# Shaping a nanobody against an NTF2 domain from Linum

Target, an NTF2 domain-containing protein from Linum (possibly a single domain of it): MEEQVETLGKSFVDHYYHLFDADRSSLSSLYQPTSMLTFEGQKFVGAADITAKLRGLPFDQCKHAVSTIDSQAAAATGGIVVFVSGSLHLLGEEHPLRFSQVMFHLLPTIHGTFFVQNDIFRLNYG

Starting nanobody: QVQLQQSGGGLVQAGGSLRLSCAASGRTPDRAIVGWFRQAPGKEREFVGGINLRDGGTTYADSVRGRFTISRDDAKATVYLQMNSLKPEDTAVYYCATVHKFVAEVPEETFDIWGQGTQVTVSS

Computed backbone of the complex, before any changes:
Amino acid sequence: MEEQVETLGKSFVDHYYHLFDADRSSLSSLYQPTSMLTFEGQKFVGAADITAKLRGLPFDQCKHAVSTIDSQAAAATGGIVVFVSGSLHLLGEEHPLRFSQVMFHLLPTIHGTFFVQNDIFRLNYG
Amino acid sequence: QVQLQQSGGGLVQAGGSLRLSCAASGRTPDRAIVGWFRQAPGKEREFVGGINLRDGGTTYADSVRGRFTISRDDAKATVYLQMNSLKPEDTAVYYCATVHKFVAEVPEETFDIWGQGTQVTVSS
């Protein structure tokens, strides 16, 4: 059965932030050597460098509260693009941060799984 | 959260057949592949075959190709391993395992949920 783009996007977002918030080192399994993260304008390439950046963030105990998920088919590649926005709650901070994943670009593997080819993250200050 | 319950197996004479079952409970929509593995005493666990849950495509190790067939029953959330023309070398504990749909590579270590194992013994 073909899974709809919206369902796949939501499933990915739930999975991604669960790993981020509960087991951040596991995020390396989502990336390939060609994957790229842009985090607040700074670029990282490959699963090791991307995961090292994310593990090094001062977000020791955090919770992503997702507000919006938008998904589109990237028909030429069989992939999908996913936009996310929401609030990031940090332990010890009374005011959450606003964030957006400007996009996740997911591509299929030959095995029928998906990986993150591109990943862009922004904190939204105003 | 997904759990795999295996059934089938037992003792059979060479040339015989068995069907193993791998029934999933819990949330299965986040799974992409079910794989079958086996481990004979004193040997490393080896891949037997797998099925892509999205399109039904199957793959098999050379040692079992033509003798083993993987199928599924979506209504029962169950994957089967039909083993025909069994040989004493097929004696092993057989495991089913599954992998999450969001993984960049699919080596054996990405299979993160495993069934409990089922003994198959083929007598000569």
């Amino acid at each position: 059965m073909e899974e709809q783009v919206e369902t796949l996007g939501k499933s990915f977002v739930d999975h991604y932030y669960h790993l981020f918030d509960a087991d951040r080192s596991s995020l390396s399994s989502l990336y390939q050597p060609t994957s790229m993260l842009t985090f607040e304008g700074q670029k990282f390439v490959g699963a090791a460098d991307i995961t090292a950046k994310l593990r090094g963030l001062p977000f020791d105990q955090c919770k992503h509260a997702v507000s919006t998920i938008d998904s589109q088919a990237a028909a030429a590649t069989g992939g999908i693009v996913v936009f996310v926005s929401g609030s990031l709650h940090l332990l010890g901070e009374e005011h959450p941060l606003r964030f957006s994943q400007v996009m996740f670009h997911l591509l299929p593997t030959i095995h029928g799984t998906f990986f993150v080819q591109n990943d862009i993250f922004r904190l939204n200050y105003g | 959260q997904v759990q795999l319950q295996q059934s089938g197996g037992g003792l059979v004479q060479a040339g015989g057949s068995l069907r193993l079952s791998c029934a999933a409970s819990g949330r299965t929509p986040d799974r992409a592949i079910v794989g079958w593995f086996r481990q004979a005493p004193g040997k490393e666990r080896e891949f037997v075959g797998g099925i892509n849950l999205r399109d039904g495509g199957t793959t098999y190790a050379d040692s079992v190709r033509g003798r083993f067939t993987i199928s599924r029953d979506d209504a029962k959330a169950t994957v089967y391993l039909q083993m025909n023309s069994l040989k004493p070398e097929d004696t092993a504990v057989y495991y089913c395992a599954t992998v999450h749909k969001f993984v960049a590579e699919v080596p054996e270590e990405t299979f993160d949920i495993w069934g409990q194992g089922t003994q198959v013994t083929v007598s000569s």

The target's site combined helical residues (Leu8, Ser11, Phe12, His15, Ser29), a loop carrying Tyr31 and Gln32, and a loop and strand spanning Ile110 to Phe115. The nanobody approached mainly through CDR3, supported by CDR1 and CDR2. Numbering is sequential along each chain, not an antibody scheme.

All structures and binding effects here were computed and would need experimental confirmation. Each candidate carried mutations in the template, the best nanobody so far.

## 1. A32L/R54D

Binder Ala32 grazed target Gly112 and Thr113, while Arg54 lay against target Phe114. In predicted binding, the advantage went to the template. Leu32 fitted more closely against the same pair, but Asp54 found no lasting partner. Losing the Phe114 contact may have outweighed the gain.

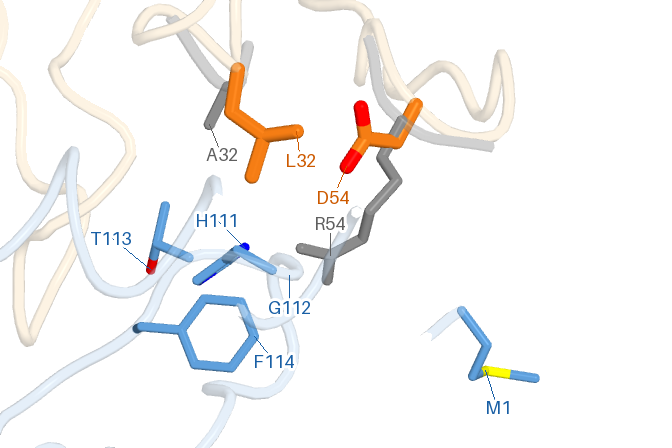
A32L/R54D near target Gly112, Thr113 and Phe114, with old side chains gray, new ones orange and target residues blue. These views use one predicted model apiece and draw its polar contacts as dashes; the text counts only contacts that most of the models share.

## 2. H100M/A104N

Binder His100 hydrogen-bonded to target His15; Ala104 touched target Tyr31 and bonded through its backbone to Ser29 and Gln32. In our computational screen, this pair was predicted to weaken binding greatly. No reliable pose emerged, so the contacts could not explain why.

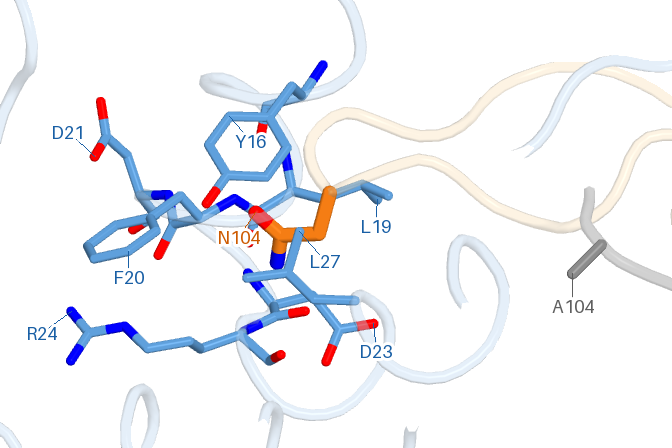
A104N overlaid on the template's pose, with target Tyr16, Phe20 and Arg24.

## 3. N52H/V103D

Binder Asn52 bonded to the backbone of target His111, and Val103 ran alongside target Thr113 and Phe114. The modelled interaction suffered severely. The candidate could not be placed with confidence; burying aspartate's charge against the strand was one possible cause.

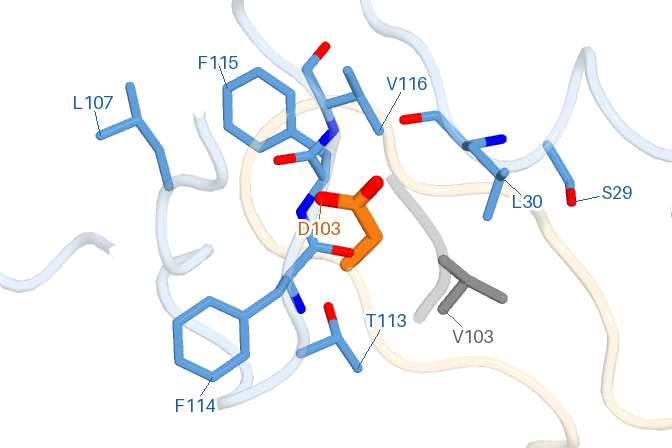
V103D superimposed on the template's pose, near target Thr113, Phe114 and Phe115.

## 4. G57R/K101L

Binder Gly57 had no stable contact, and Lys101 paired backbones with target Phe114. With these mutations, predicted association improved, and the candidate became the template. Arg57 bonded to the backbone of target Ile110. Leu101 kept the pairing and added nonpolar contact with target Phe114 and Leu8, although binder Phe102 left Leu8. Either mutation could have supplied the gain.

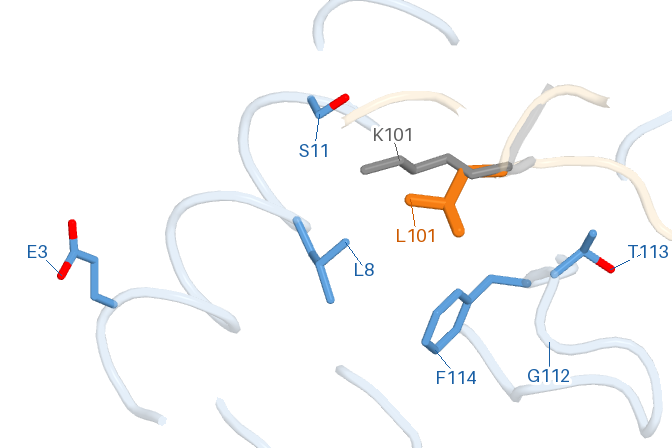
K101L beside target Leu8, Ser11 and Phe114.

## 5. R54Y/R57S

In CDR2, Arg54 rested on target Phe114 and Arg57 bonded to target Ile110. Computed binding favored the template. Tyr54 only brushed target Gln4, and Ser57 made no sustained contact, suggesting that the long, flexible arginines had offered useful reach.

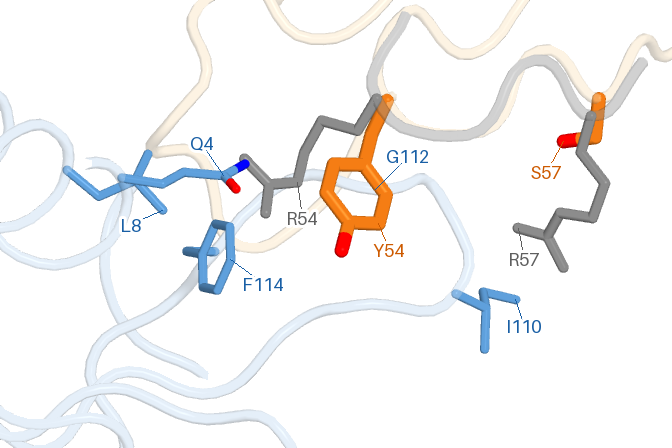
R54Y/R57S with target Gln4, Ile110 and Phe114.

## 6. P29I/I33Y

In CDR1, Pro29 had no regular partner, while Ile33 leaned on target His111. The screen predicted stronger binding, and both mutations were carried forward. Ile29 skimmed target Thr7, and Tyr33 stayed on His111, whose ring may suit an aromatic neighbor.

Rearrangement may also have helped: binder Ala32 settled onto target Gly112, and Asn52 engaged target His111 and the Ile110 backbone. Binder His100, however, lost its hydrogen bond to His15.

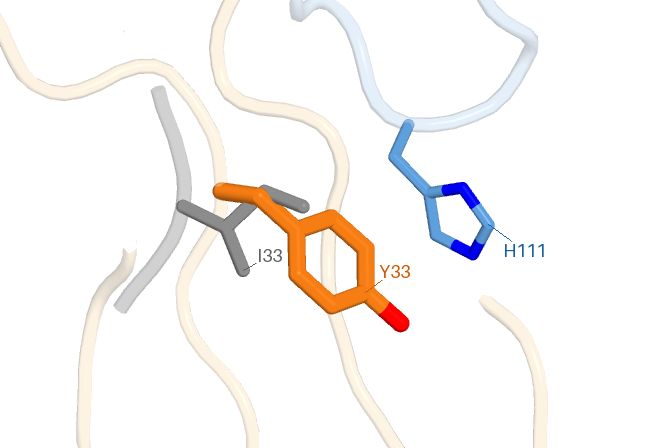
I33Y next to target His111.

## 7. I29E/N52D

Binder Ile29 lightly touched target Thr7; Asn52 met target His111 and bonded to the Ile110 backbone. The predicted interaction suffered. Glu29 lacked a steady contact, and Asp52 lost the bond, merely grazing target His111 and Gly112. Aspartate cannot donate a hydrogen bond as asparagine does, a plausible cost even though binder Arg57 now bonded to Ile110.

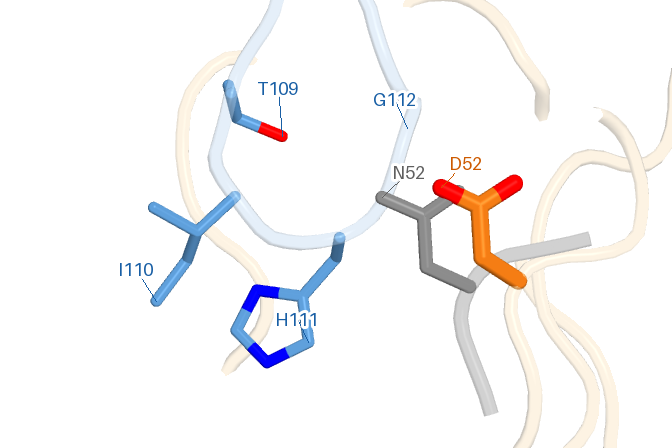
N52D near target Ile110, His111 and Gly112.

## 8. H100Q/F102A

Binder His100 contacted target His15, and Phe102 nestled among target Ser11, Phe12, His15 and Phe114. With this pair, modelled association deteriorated sharply. No trustworthy pose remained. Removing the phenyl ring probably emptied an aromatic pocket, though its effect was not isolated.

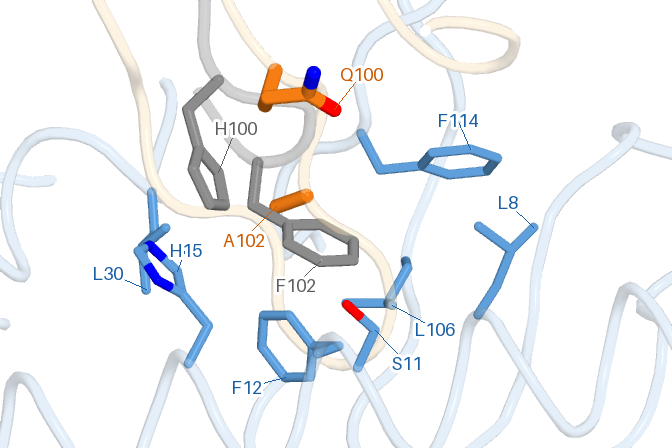
H100Q/F102A laid onto the template's pose, with target Phe12, His15 and Phe114.

## 9. L101K/E105M/P107G

Binder Leu101 met target Phe114 through side chain and backbone, Glu105 grazed target Pro33, and Pro107 had no stable contact. The predicted advantage went to the candidate, which became the template.

The restored Lys101 kept the backbone bond, lay against target Leu8 and hydrogen-bonded to Ser11; Met105 rested on target Gln32. Binder Phe102 regained Leu8, while Val103 lost its Thr113 packing and Phe114 bond. Lysine's nonpolar stem and polar tip may suit this mixed surface, but the other mutations could share the credit.

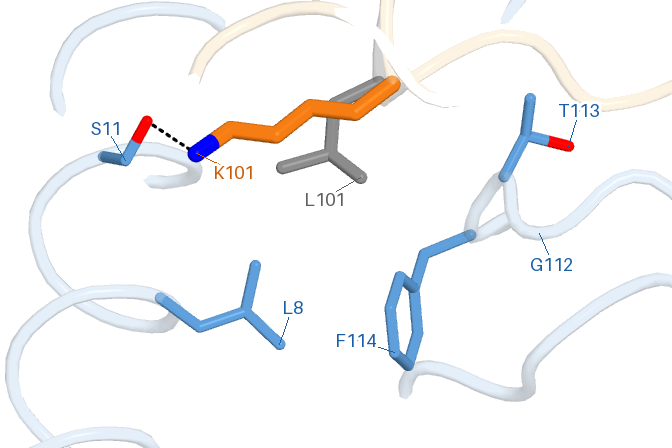
L101K among target Leu8, Ser11 and Phe114.

## 10. R54V/A104W

Binder Arg54 touched target Phe114, and Ala104 now sat against target Leu30, Tyr31 and Phe115. These mutations were predicted to weaken binding greatly. No dependable pose was found; tryptophan was probably too large for alanine's niche.

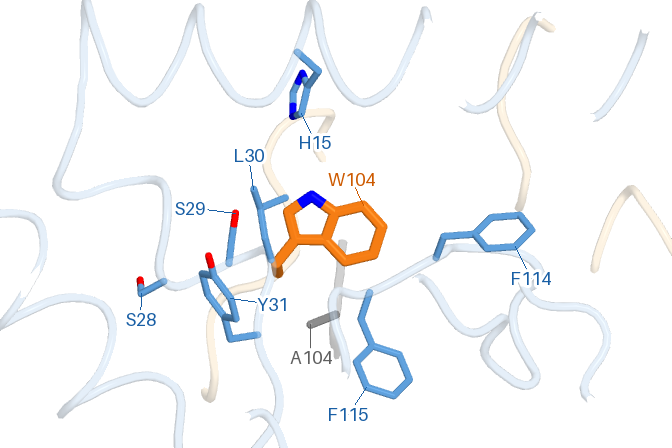
A104W overlaid on the template's pose, near target Leu30, Tyr31 and Phe115.

## 11. R54P/A104T

The same binder residues changed: Arg54 on target Phe114, and Ala104, with backbone bonds to target Ser29 and Gln32. The computed interaction suffered badly. Pro54 shifted to target Gly112. Thr104 hydrogen-bonded to target Ser29, Tyr31 and Gln32 but lost Leu30 and Phe115. Polar bonds apparently could not replace a snug fit, although proline may also have distorted CDR2.

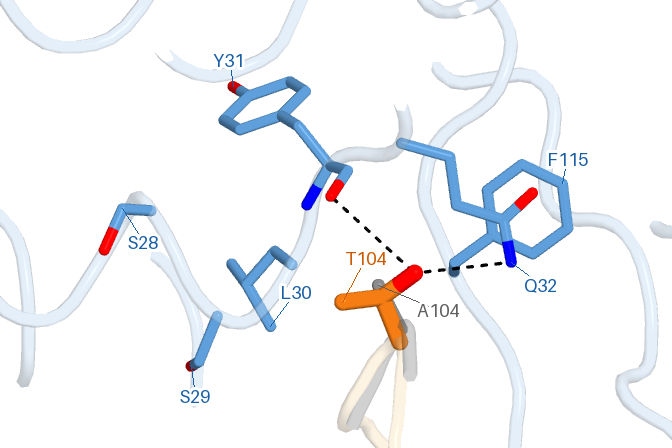
A104T with target Ser29, Tyr31 and Gln32.

## 12. K101F/F102S

Binder Lys101 engaged target Leu8, Ser11 and Phe114, while Phe102 filled the adjacent pocket. With these mutations, predicted association fell steeply. Phe101 covered target Leu8, Ser11 and Phe12; Ser102 touched Phe12 and bonded to target His15. A ring at 101 seemed no substitute for one at 102.

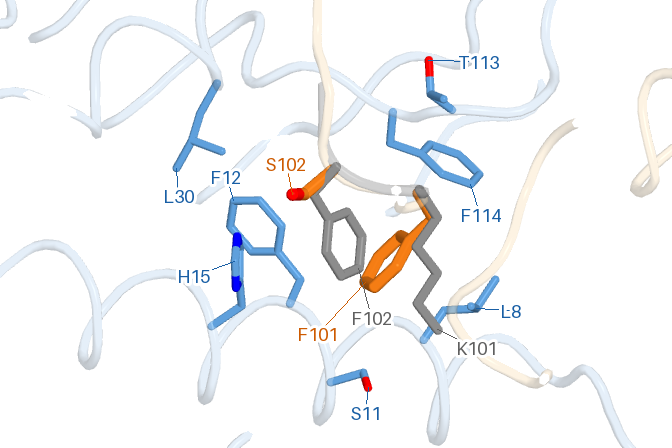
K101F/F102S among target Leu8, Ser11, Phe12 and His15.

## 13. A32R/N52Q/M105Y

Binder Ala32 contacted target Gly112 and Thr113, Asn52 met target Ile110 and His111, and Met105 touched target Gln32. The template held a large advantage in predicted binding. The candidate's placement was uncertain; every side chain had grown, so crowding was possible.

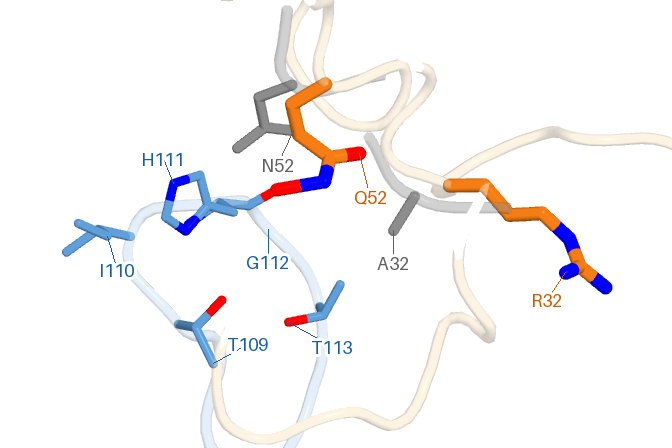
A32R/N52Q with target Ile110, His111, Gly112 and Thr113.

## 14. Y33I/K101I/M105E

Binder Tyr33 lay on target His111, Lys101 reached target Leu8, Ser11 and Phe114, and Met105 met target Gln32. Our screen predicted weaker binding. Ile33 retained His111, Ile101 held only Phe114, and Glu105 disengaged. Binder Ala32 and Asn52 also lost contacts. Together these losses likely outweighed Val103's renewed hold on the target strand.

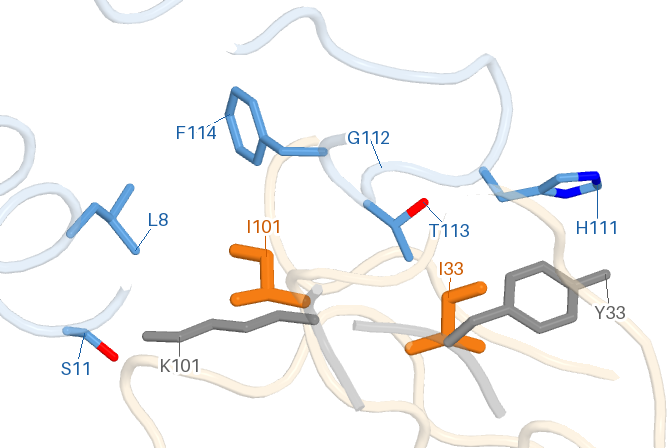
Y33I/K101I with target Leu8, Ser11, His111 and Phe114.

## 15. A32K/H100K/V103T

Binder Ala32 adjoined target Gly112 and Thr113, His100 touched target His15, and Val103's backbone bonded to Thr113. The modelled interaction suffered heavily. Without a credible pose the cause stayed open, though the added lysines may have been hard to accommodate.

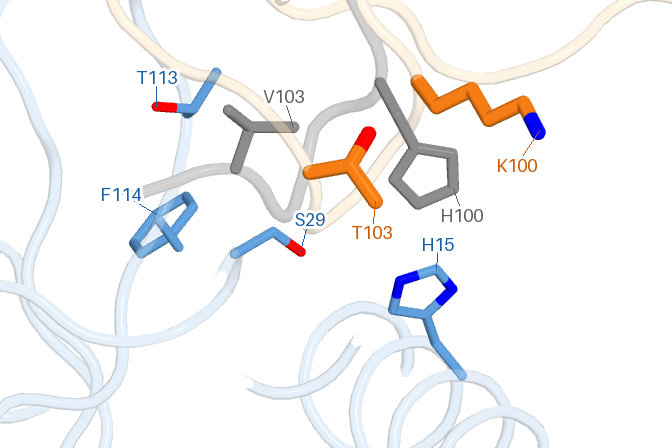
H100K/V103T superimposed on the template's pose, near target His15 and Thr113.

## 16. A32P/V106A

Binder Ala32 sat on target Gly112 and Thr113, and Val106 on target His111. With this pair, predicted association seemed to hold, and the template was retained. Both replacements kept those contacts, suggesting tolerance for compact side chains. New salt bridges from binder Arg54 and Lys101 to target Glu3 brought no evident net gain.

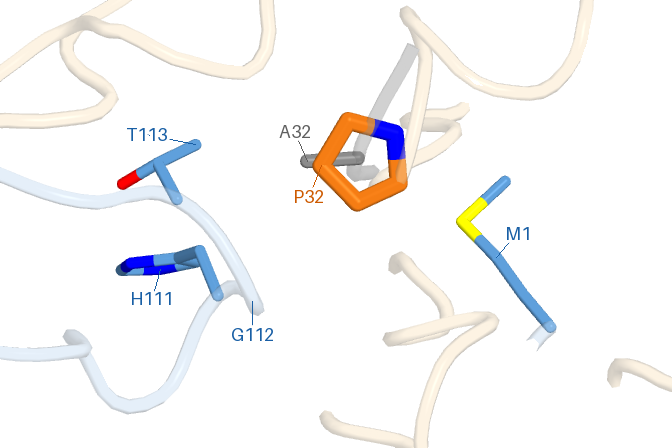
A32P beside target Gly112 and Thr113.

## What the target wants from a binder

Candidate 9 was the best design: QVQLQQSGGGLVQAGGSLRLSCAASGRTIDRAYVGWFRQAPGKEREFVGGINLRDGRTTYADSVRGRFTISRDDAKATVYLQMNSLKPEDTAVYYCATVHKFVAMVGEETFDIWGQGTQVTVSS

It carried P29I/I33Y/G57R/E105M/P107G and was predicted to bind far better than the starting nanobody, with a confidently modelled interface.

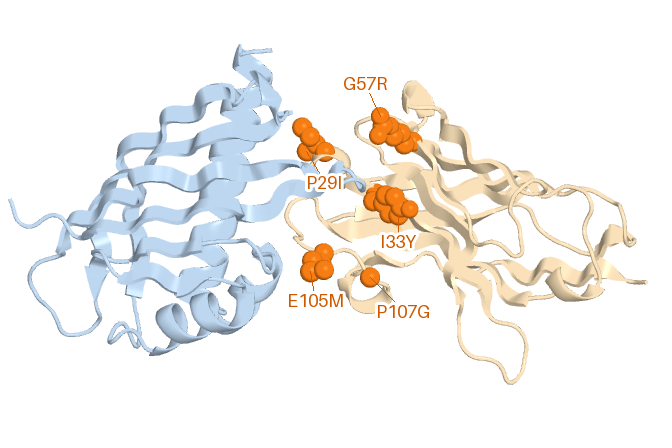
The final complex, with the target pale blue, the binder pale orange and side chains differing from the start as orange spheres.

Because mutations always came in groups, preferences at single positions remained inferences. The predictions favored an interface carried by CDR3: aromatic Phe102 among target Phe12, His15 and Phe114, and tiny Ala104 against target Leu30, Tyr31 and Phe115. Around these they favored His100, nonpolar Val103 and Met105, and backbone pairing at 101, where leucine and lysine each appeared in an improved design.

In the other binder loops, they favored a compact residue at 32, tyrosine at 33 against target His111, asparagine at 52 for the target Ile110 backbone, and long arginines at 54 and 57. They disfavored combinations that shrank 102, enlarged 104, put long basic side chains at 32, or placed aspartate at 52, 54 or 103.